# Mutations in a minibinder against a Thermomonosporaceae NUDIX domain-containing protein

The binder covers a surface of the NUDIX domain-containing protein that includes a strand and its adjoining histidine-bearing loop, a loop carrying a phenylalanine, and several glutamates. The 92-residue minibinder meets this surface with its third and fourth helices. All structures and changes in binding described here come from computation, and none has been measured.

Target sequence: MVFPVYAGKAVLLRVFRHATRRWHVEFPRGFAEAGETGAQTAARELTEEVGVPPAVVEPLGTLHTDTGMTSGEVGLFWARIDAPPRPGGGEGIDRVLLADAARLGALLDDGTITDSFTQVAVLKAERRGLPPFGGG

Starting binder sequence: GLIAEVRELIKKIREGSKEALEKLKKIIKEIIEELKGSKDIVHKSIRRTLKDLLRMLNRLAATKDIAKSFDQDTQLRLDFFADVHLKILYGQ

Modelled complex:
Amino acid sequence: MVFPVYAGKAVLLRVFRHATRRWHVEFPRGFAEAGETGAQTAARELTEEVGVPPAVVEPLGTLHTDTGMTSGEVGLFWARIDAPPRPGGGEGIDRVLLADAARLGALLDDGTITDSFTQVAVLKAERRGLPPFGGG
Amino acid sequence: GLIAEVRELIKKIREGSKEALEKLKKIIKEIIEELKGSKDIVHKSIRRTLKDLLRMLNRLAATKDIAKSFDQDTQLRLDFFADVHLKILYGQ
């Protein structure tokens, strides 16, 4: 999963998930190709889902999805993009959302963001003071 | 039917069959192509998910020992393919 930033704002996707039959607001995510590093996966996913490769990619660590049920582990990355993001079109994504720290907080507080991977990525980026969480 | 065939392939892959894995990959590639250009948002969502599933299977195929690498997460994702994706597309 990758937490992308453009012009100091988080880049989120509005994506349809047939498993829930709902629209969700999420960061980009997907599986690595064979032989890809986590950074290579993040760059490819950004290109596929928002049409722009990253200028910078930094690791945020990992999460396990459910240690009681599975060994599944997700690599987390933060990325800066330097060109305007756009939706991936035919992949169930209808728009891109730009969010500063206050808007991210509002989307979390009102239940718009329910994706666990997205919420963990926000936590990790905030704790590191990475944009959009200010200079500090 | 297709769902029953896929479930049998999943069992053989869990046992380490590379042939069953390549057959399953072929089935998924054909569905991805069949759904290309569909205006149905459910088809678009499934197609996106199937591309990720194919990436997982390509990684599994690249391992030294498919059976050893076939973990519970792999089983859950393949069961979801058979029980949800295929049922939405072909099971009603």
């Amino acid at each position: 999963m990758v937490f992308p930033v453009y012009a100091g704002k988080a880049v989120l996707l509005r994506v349809f998930r047939h498993a829930t039959r709902r629209w969700h607001v999420e960061f980009p995510r997907g599986f690595a190709e064979a032989g890809e590093t986590g950074a290579q996966t993040a760059a490819r996913e950004l290109t596929e889902e928002v049409g722009v490769p990253p200028a910078v990619v930094e690791p945020l660590g990992t999460l396990h999805t459910d240690t009681g049920m599975t060994s599944g582990e997700v690599g987390l990355f933060w990325a800066r993009i330097d060109a305007p993001p756009r939706p991936g079109g035919g992949e169930g994504i209808d728009r891109v959302l730009l969010a500063d720290a206050a808007r991210l907080g509002a989307l979390l507080d009102d239940g718009t963001i329910t994706d666990s991977f997205t919420q963990v990525a926000v936590l990790k980026a905030e704790r590191r003071g990475l944009p959009p969480f200010g200079g500090g | 039917g297709l769902i029953a065939e896929v479930r049998e392939l999943i069992k053989k892959i869990r046992e380490g069959s590379k042939e069953a894995l390549e057959k399953l990959k072929k089935i998924i590639k054909e569905i991805i192509e069949e759904l290309k250009g569909s205006k149905d948002i459910v088809h678009k969502s499934i197609r996106r998910t199937l591309k990720d599933l194919l990436r997982m299977l390509n990684r599994l195929a690249a391992t030294k020992d498919i059976a050893k690498s076939f973990d519970q997460d792999t089983q859950l994702r393949l069961d979801f393919f058979a029980d949800v994706h295929l049922k939405i597309l072909y099971g009603q």

Each candidate is made from, and compared with, the best design so far. Mutations always refer to the binder.

## 1. H85S

With H85S, the design is expected to be a much stronger binder, and the mutation is carried forward. In helix 4, His85 lies against target His18 and hydrogen-bonds to it. Serine keeps the hydrogen bond with less bulk, and binder Phe80 now also reaches His18. The smaller side chain probably lets the target's ring settle better against the helix.

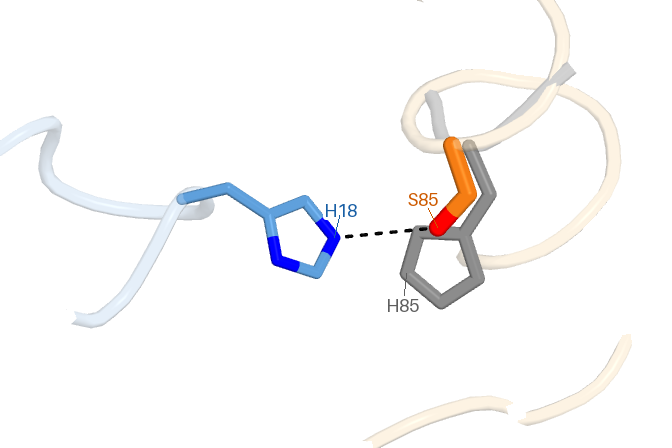
H85S beside target His18, with the old side chain in gray, the new one in orange and target residues in blue. Throughout, dashed lines are the polar contacts of just the one model drawn; the text follows the consensus of the predictions, so the two can differ.

## 2. S45N, L76V, F80M

Combining S45N, L76V and F80M gives what is expected to be a weaker binder. Ser45, in helix 3, hydrogen-bonds to the target backbone at Phe16 and His18 and to the His18 side chain; asparagine preserves these bonds. In helix 4, Val76 loses the contact leucine makes with target Thr70, and Met80 retains target His18 but loses Ala19. Either loss could contribute.

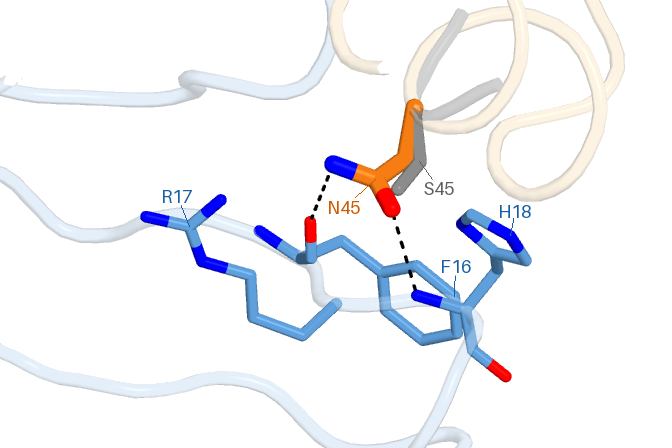
S45N with target Phe16, Arg17 and His18.

## 3. F80M

F80M alone is also expected to make a weaker binder. Phe80 rests against target His18 and Ala19, whereas methionine here holds no lasting contact with the target. A flat, rigid ring seems to suit this loop better than a flexible chain.

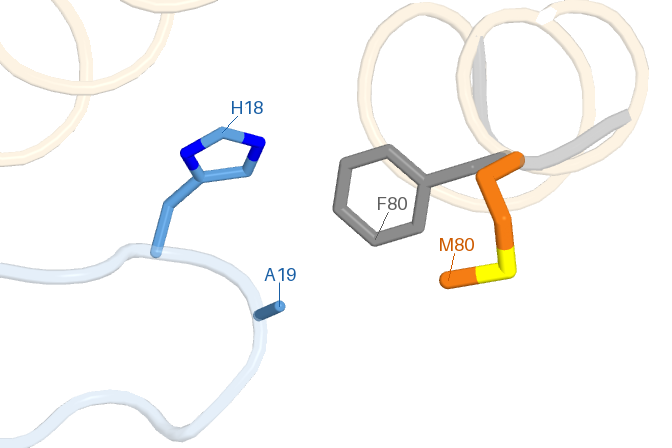
F80M with target His18 and Ala19.

## 4. R55Y

The R55Y candidate is expected to bind more weakly. Arg55, in helix 3, lies against target Phe31 and forms salt bridges with Glu33, Glu45 and Glu48, despite the nearby positive charge of target Arg44. Tyrosine still touches Phe31 and Glu33 and hydrogen-bonds to Arg44 and Glu48, but these neutral contacts apparently do not make up for the salt bridges.

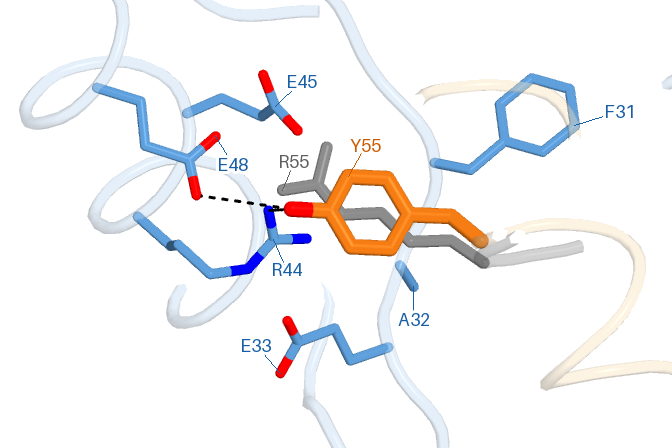
R55Y among target Phe31, Glu33, Arg44, Glu45 and Glu48.

## 5. R48D, T49F, F80W

A much weaker binder is expected from R48D, T49F and F80W, and the complex cannot be modelled reliably. Before mutation, binder Arg48 hydrogen-bonds to the target backbone at Phe16 and Glu91, while Thr49 and Phe80 both touch target His18. Aspartate may be repelled by Glu91, and the larger rings may crowd His18, but these effects cannot be separated.

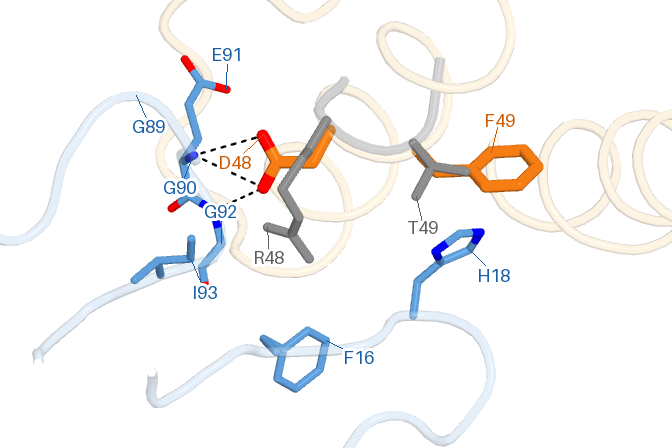
R48D and T49F with target Phe16, His18 and Glu91.

## 6. S45Y, D73H, I88E

The candidate carrying S45Y, D73H and I88E is expected to be a much weaker binder, with no dependable placement on the target. Binder Asp73 normally touches target Gly72, and Ile88 touches target His18 and Arg21. Tyrosine may be too large for the place Ser45 occupies against the target backbone, although the other mutations could share responsibility.

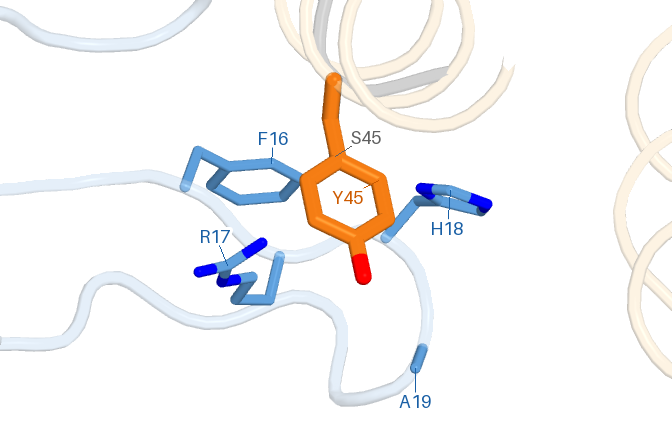
S45Y, laid onto the earlier design's pose, with target Phe16, Arg17, His18 and Ala19.

## 7. S85K

S85K is expected to yield a much weaker binder. Lysine touches target His18 without the serine's hydrogen bond, and binder Phe80 and Ile88 both lose contact with that histidine. Together with the original His85, this suggests that the position favors a small hydrogen-bonding group that leaves room for its neighbors.

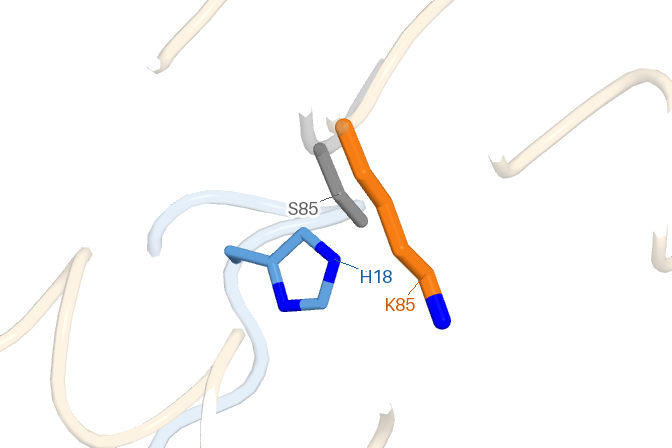
S85K beside target His18.

## 8. S45G, L76V, V84I

With S45G, L76V and V84I, the expectation is a much weaker binder, and its position on the target is uncertain. Glycine removes the Ser45 hydroxyl and may loosen helix 3. Valine shortens the side chain that meets target Thr70, and isoleucine enlarges one that only grazes target His18. Losing the serine's hydrogen bonds is a plausible cause, though it is not isolated here.

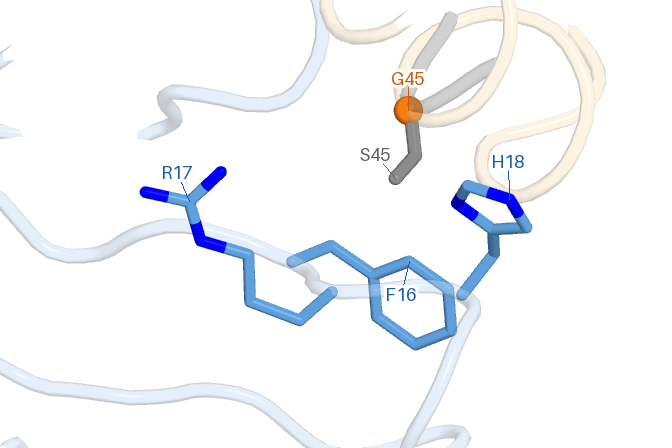
S45G with target Phe16, Arg17 and His18.

## 9. K44E, R55Q, F80M

Together, K44E, R55Q and F80M are expected to make a much weaker binder. Binder Glu44 keeps the lysine's contacts with target Gly90 and Glu91 and adds a hydrogen bond to the Gly92 backbone. However, Gln55 gives up the arginine's salt bridges and only brushes the target around Phe31, while Met80 again loses its hold. The cost probably extends beyond that of F80M.

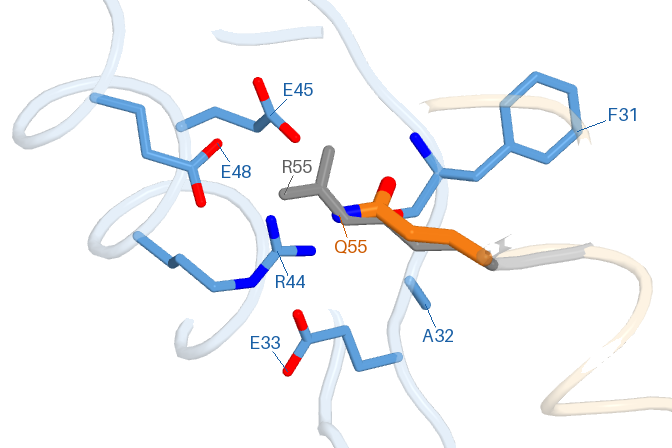
R55Q among target Phe31, Glu33, Arg44, Glu45 and Glu48.

## 10. R47Y, L76V, I88D

R47Y, L76V and I88D give a candidate expected to bind about as well as the best design so far, and they are not kept. Tyr47 trades a salt bridge with target Glu91 for simple contact, and Val76 loses target Thr70. Asp88 leaves target His18 but forms a salt bridge with target Arg21. Gains and losses may cancel, or each may be small.

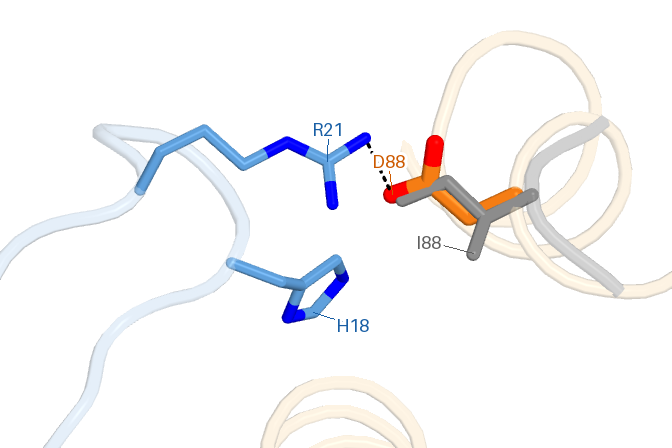
I88D with target His18 and Arg21.

## 11. K18E, I28M, L53D

The candidate with K18E, I28M and L53D is expected to be a stronger binder, and all three mutations are carried forward. Binder positions 18 and 28 lie in helix 2 and position 53 in helix 3; none touches the target steadily before or after. Elsewhere, binder Asp52 gains contact with target Gly30 and binder Arg59 with target Phe31, while binder Asp73 loses its packing against Gly72. An indirect adjustment of the helices is possible, but the contacts do not clearly explain the gain.

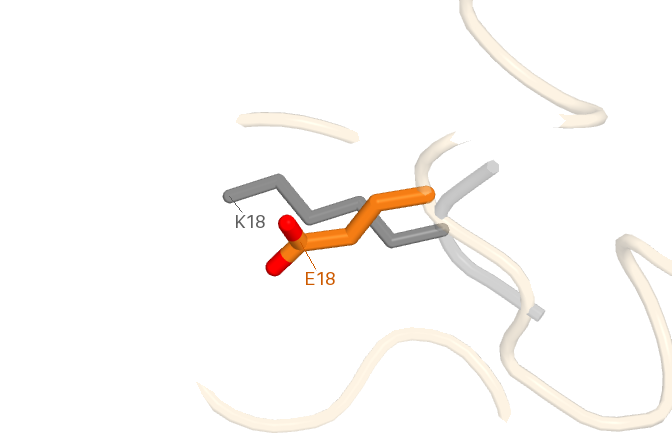
K18E, with no target residue close enough to be drawn.

## 12. S45M

A much weaker binder is expected when S45M is the only mutation, and no reliable complex emerges. Methionine is longer than serine and lacks its hydroxyl for bonding to the target at Phe16 and His18. This points to a tight, polar site, consistent with asparagine retaining those bonds while the tyrosine and glycine candidates lose a clear placement.

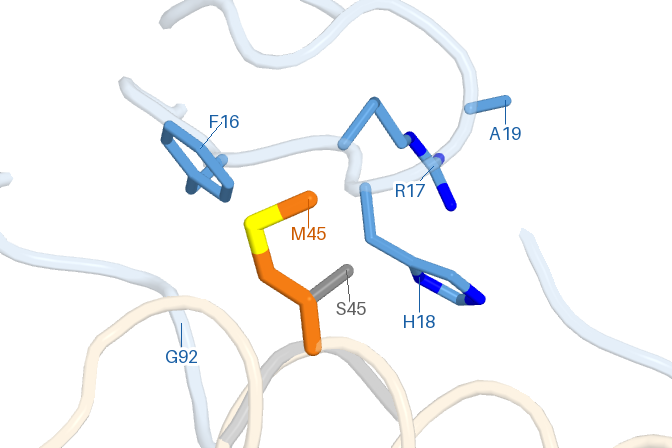
S45M, laid onto the earlier design's pose, with target Phe16, Arg17, His18 and Ala19.

## 13. E18K, F80N, I88D

E18K, F80N and I88D are expected to produce a weaker binder. The restored binder Lys18 stays clear of the target, and Asp88 again pairs with target Arg21. Asn80 loses the phenylalanine's contacts with target His18 and Ala19, although binder Val84 now reaches Ala19. Loss of the ring is a likely contributor, as with F80M.

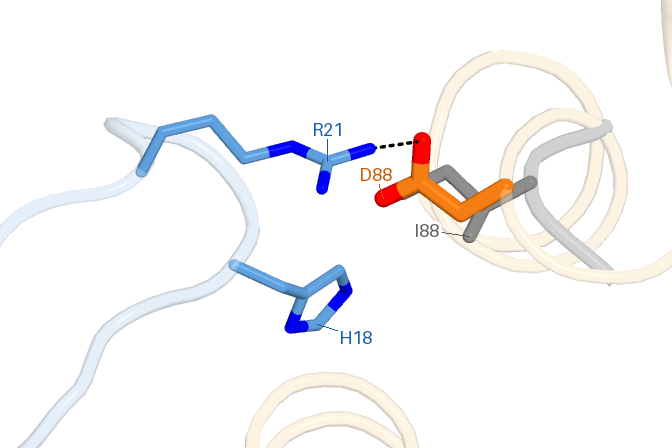
I88D with target His18 and Arg21.

## 14. K44Y, M56E, R59D

After K44Y, M56E and R59D, the design is expected to be a much weaker binder and cannot be placed with confidence. In helix 3, Lys44 normally touches target Glu91, Met56 touches target Phe31, and Arg59 runs along the target loop from Phe31 to Ala34. New negative charges beside Phe31 and Glu33 may be poorly tolerated, though no single mutation can be blamed.

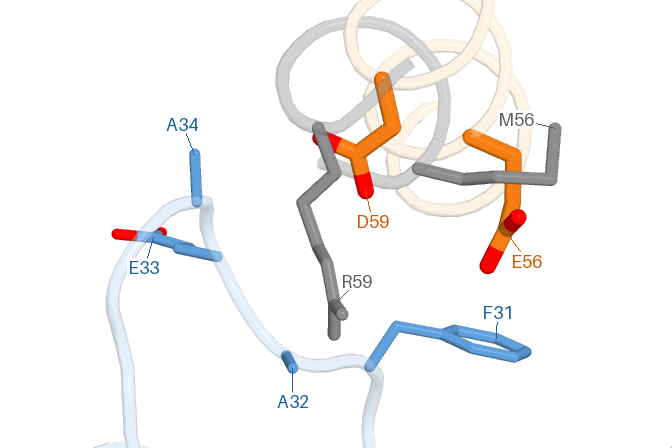
R59D and M56E with target Phe31, Ala32, Glu33 and Ala34.

## 15. I46Y

The I46Y candidate is expected to be a much weaker binder. Ile46, in helix 3, sits against target His18, whereas the larger tyrosine makes only glancing contact. The ring probably cannot fit the space that a compact, branched side chain fills.

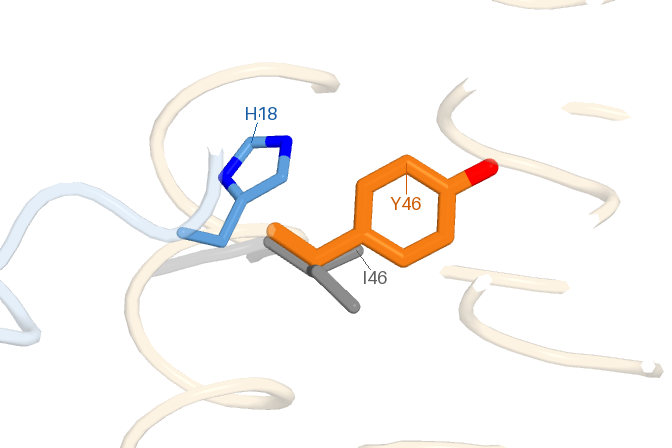
I46Y beside target His18.

## 16. R59W

Essentially no change in binding is expected from R59W, which is not kept. Tryptophan only skims target Phe31 and Ala34, replacing the arginine's fuller contact with that loop, while binder Lys44 gains contact with target Gly90. Position 59 therefore appears to need neither close packing nor a positive charge.

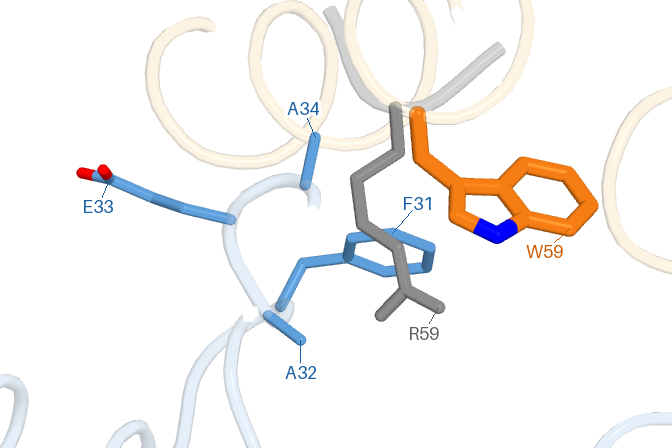
R59W with target Phe31, Ala32, Glu33 and Ala34.

## 17. N58L, R59E, F80N

N58L, R59E and F80N are expected to give a much weaker binder, again without a dependable complex. Binder Asn58 makes only marginal contact with target Ala34, and F80N removes the ring beside target His18. Since neutral tryptophan is tolerated at position 59, glutamate may add repulsion from target Glu33, but no acidic residue is tested there alone.

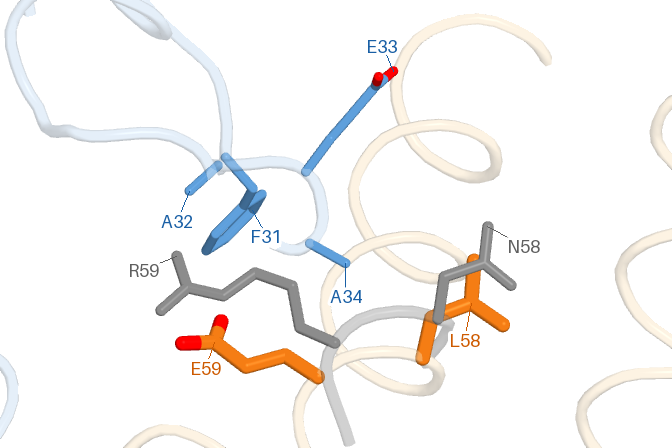
R59E and N58L with target Phe31, Ala32, Glu33 and Ala34.

## The best design and what the target favors

The best design is candidate 11, which carries K18E, I28M, L53D and H85S. It is expected to be a much stronger binder than the starting design, and its interface is modelled with confidence.

Final binder sequence: GLIAEVRELIKKIREGSEEALEKLKKIMKEIIEELKGSKDIVHKSIRRTLKDDLRMLNRLAATKDIAKSFDQDTQLRLDFFADVSLKILYGQ

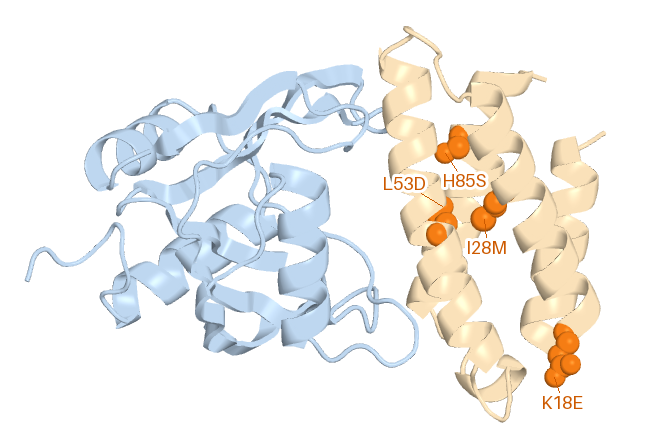
The final complex, with the target in pale blue, the binder in pale orange and side chains that differ from the start as orange spheres.

The predictions favor a close fit around target His18: small hydrogen-bonding serines at binder positions 45 and 85, a compact hydrophobic isoleucine at 46 and a phenylalanine ring at 80. Near target Phe31, they favor arginine at binder position 55, which pairs with target Glu33 and Glu48. Binder Ile41 and Val42 against target Phe16, and Arg48 and Lys51 beside target Glu91, also line the interface, although none is tested alone. Binder positions 47, 59, 76 and 88 appear more permissive.

The predictions disfavor longer or bulkier side chains at binder positions 45, 46 and 85, and the loss of either the ring at 80 or the charge at 55. On less direct evidence, acidic residues at 48, 56 and 59 are also best avoided on this glutamate-rich surface.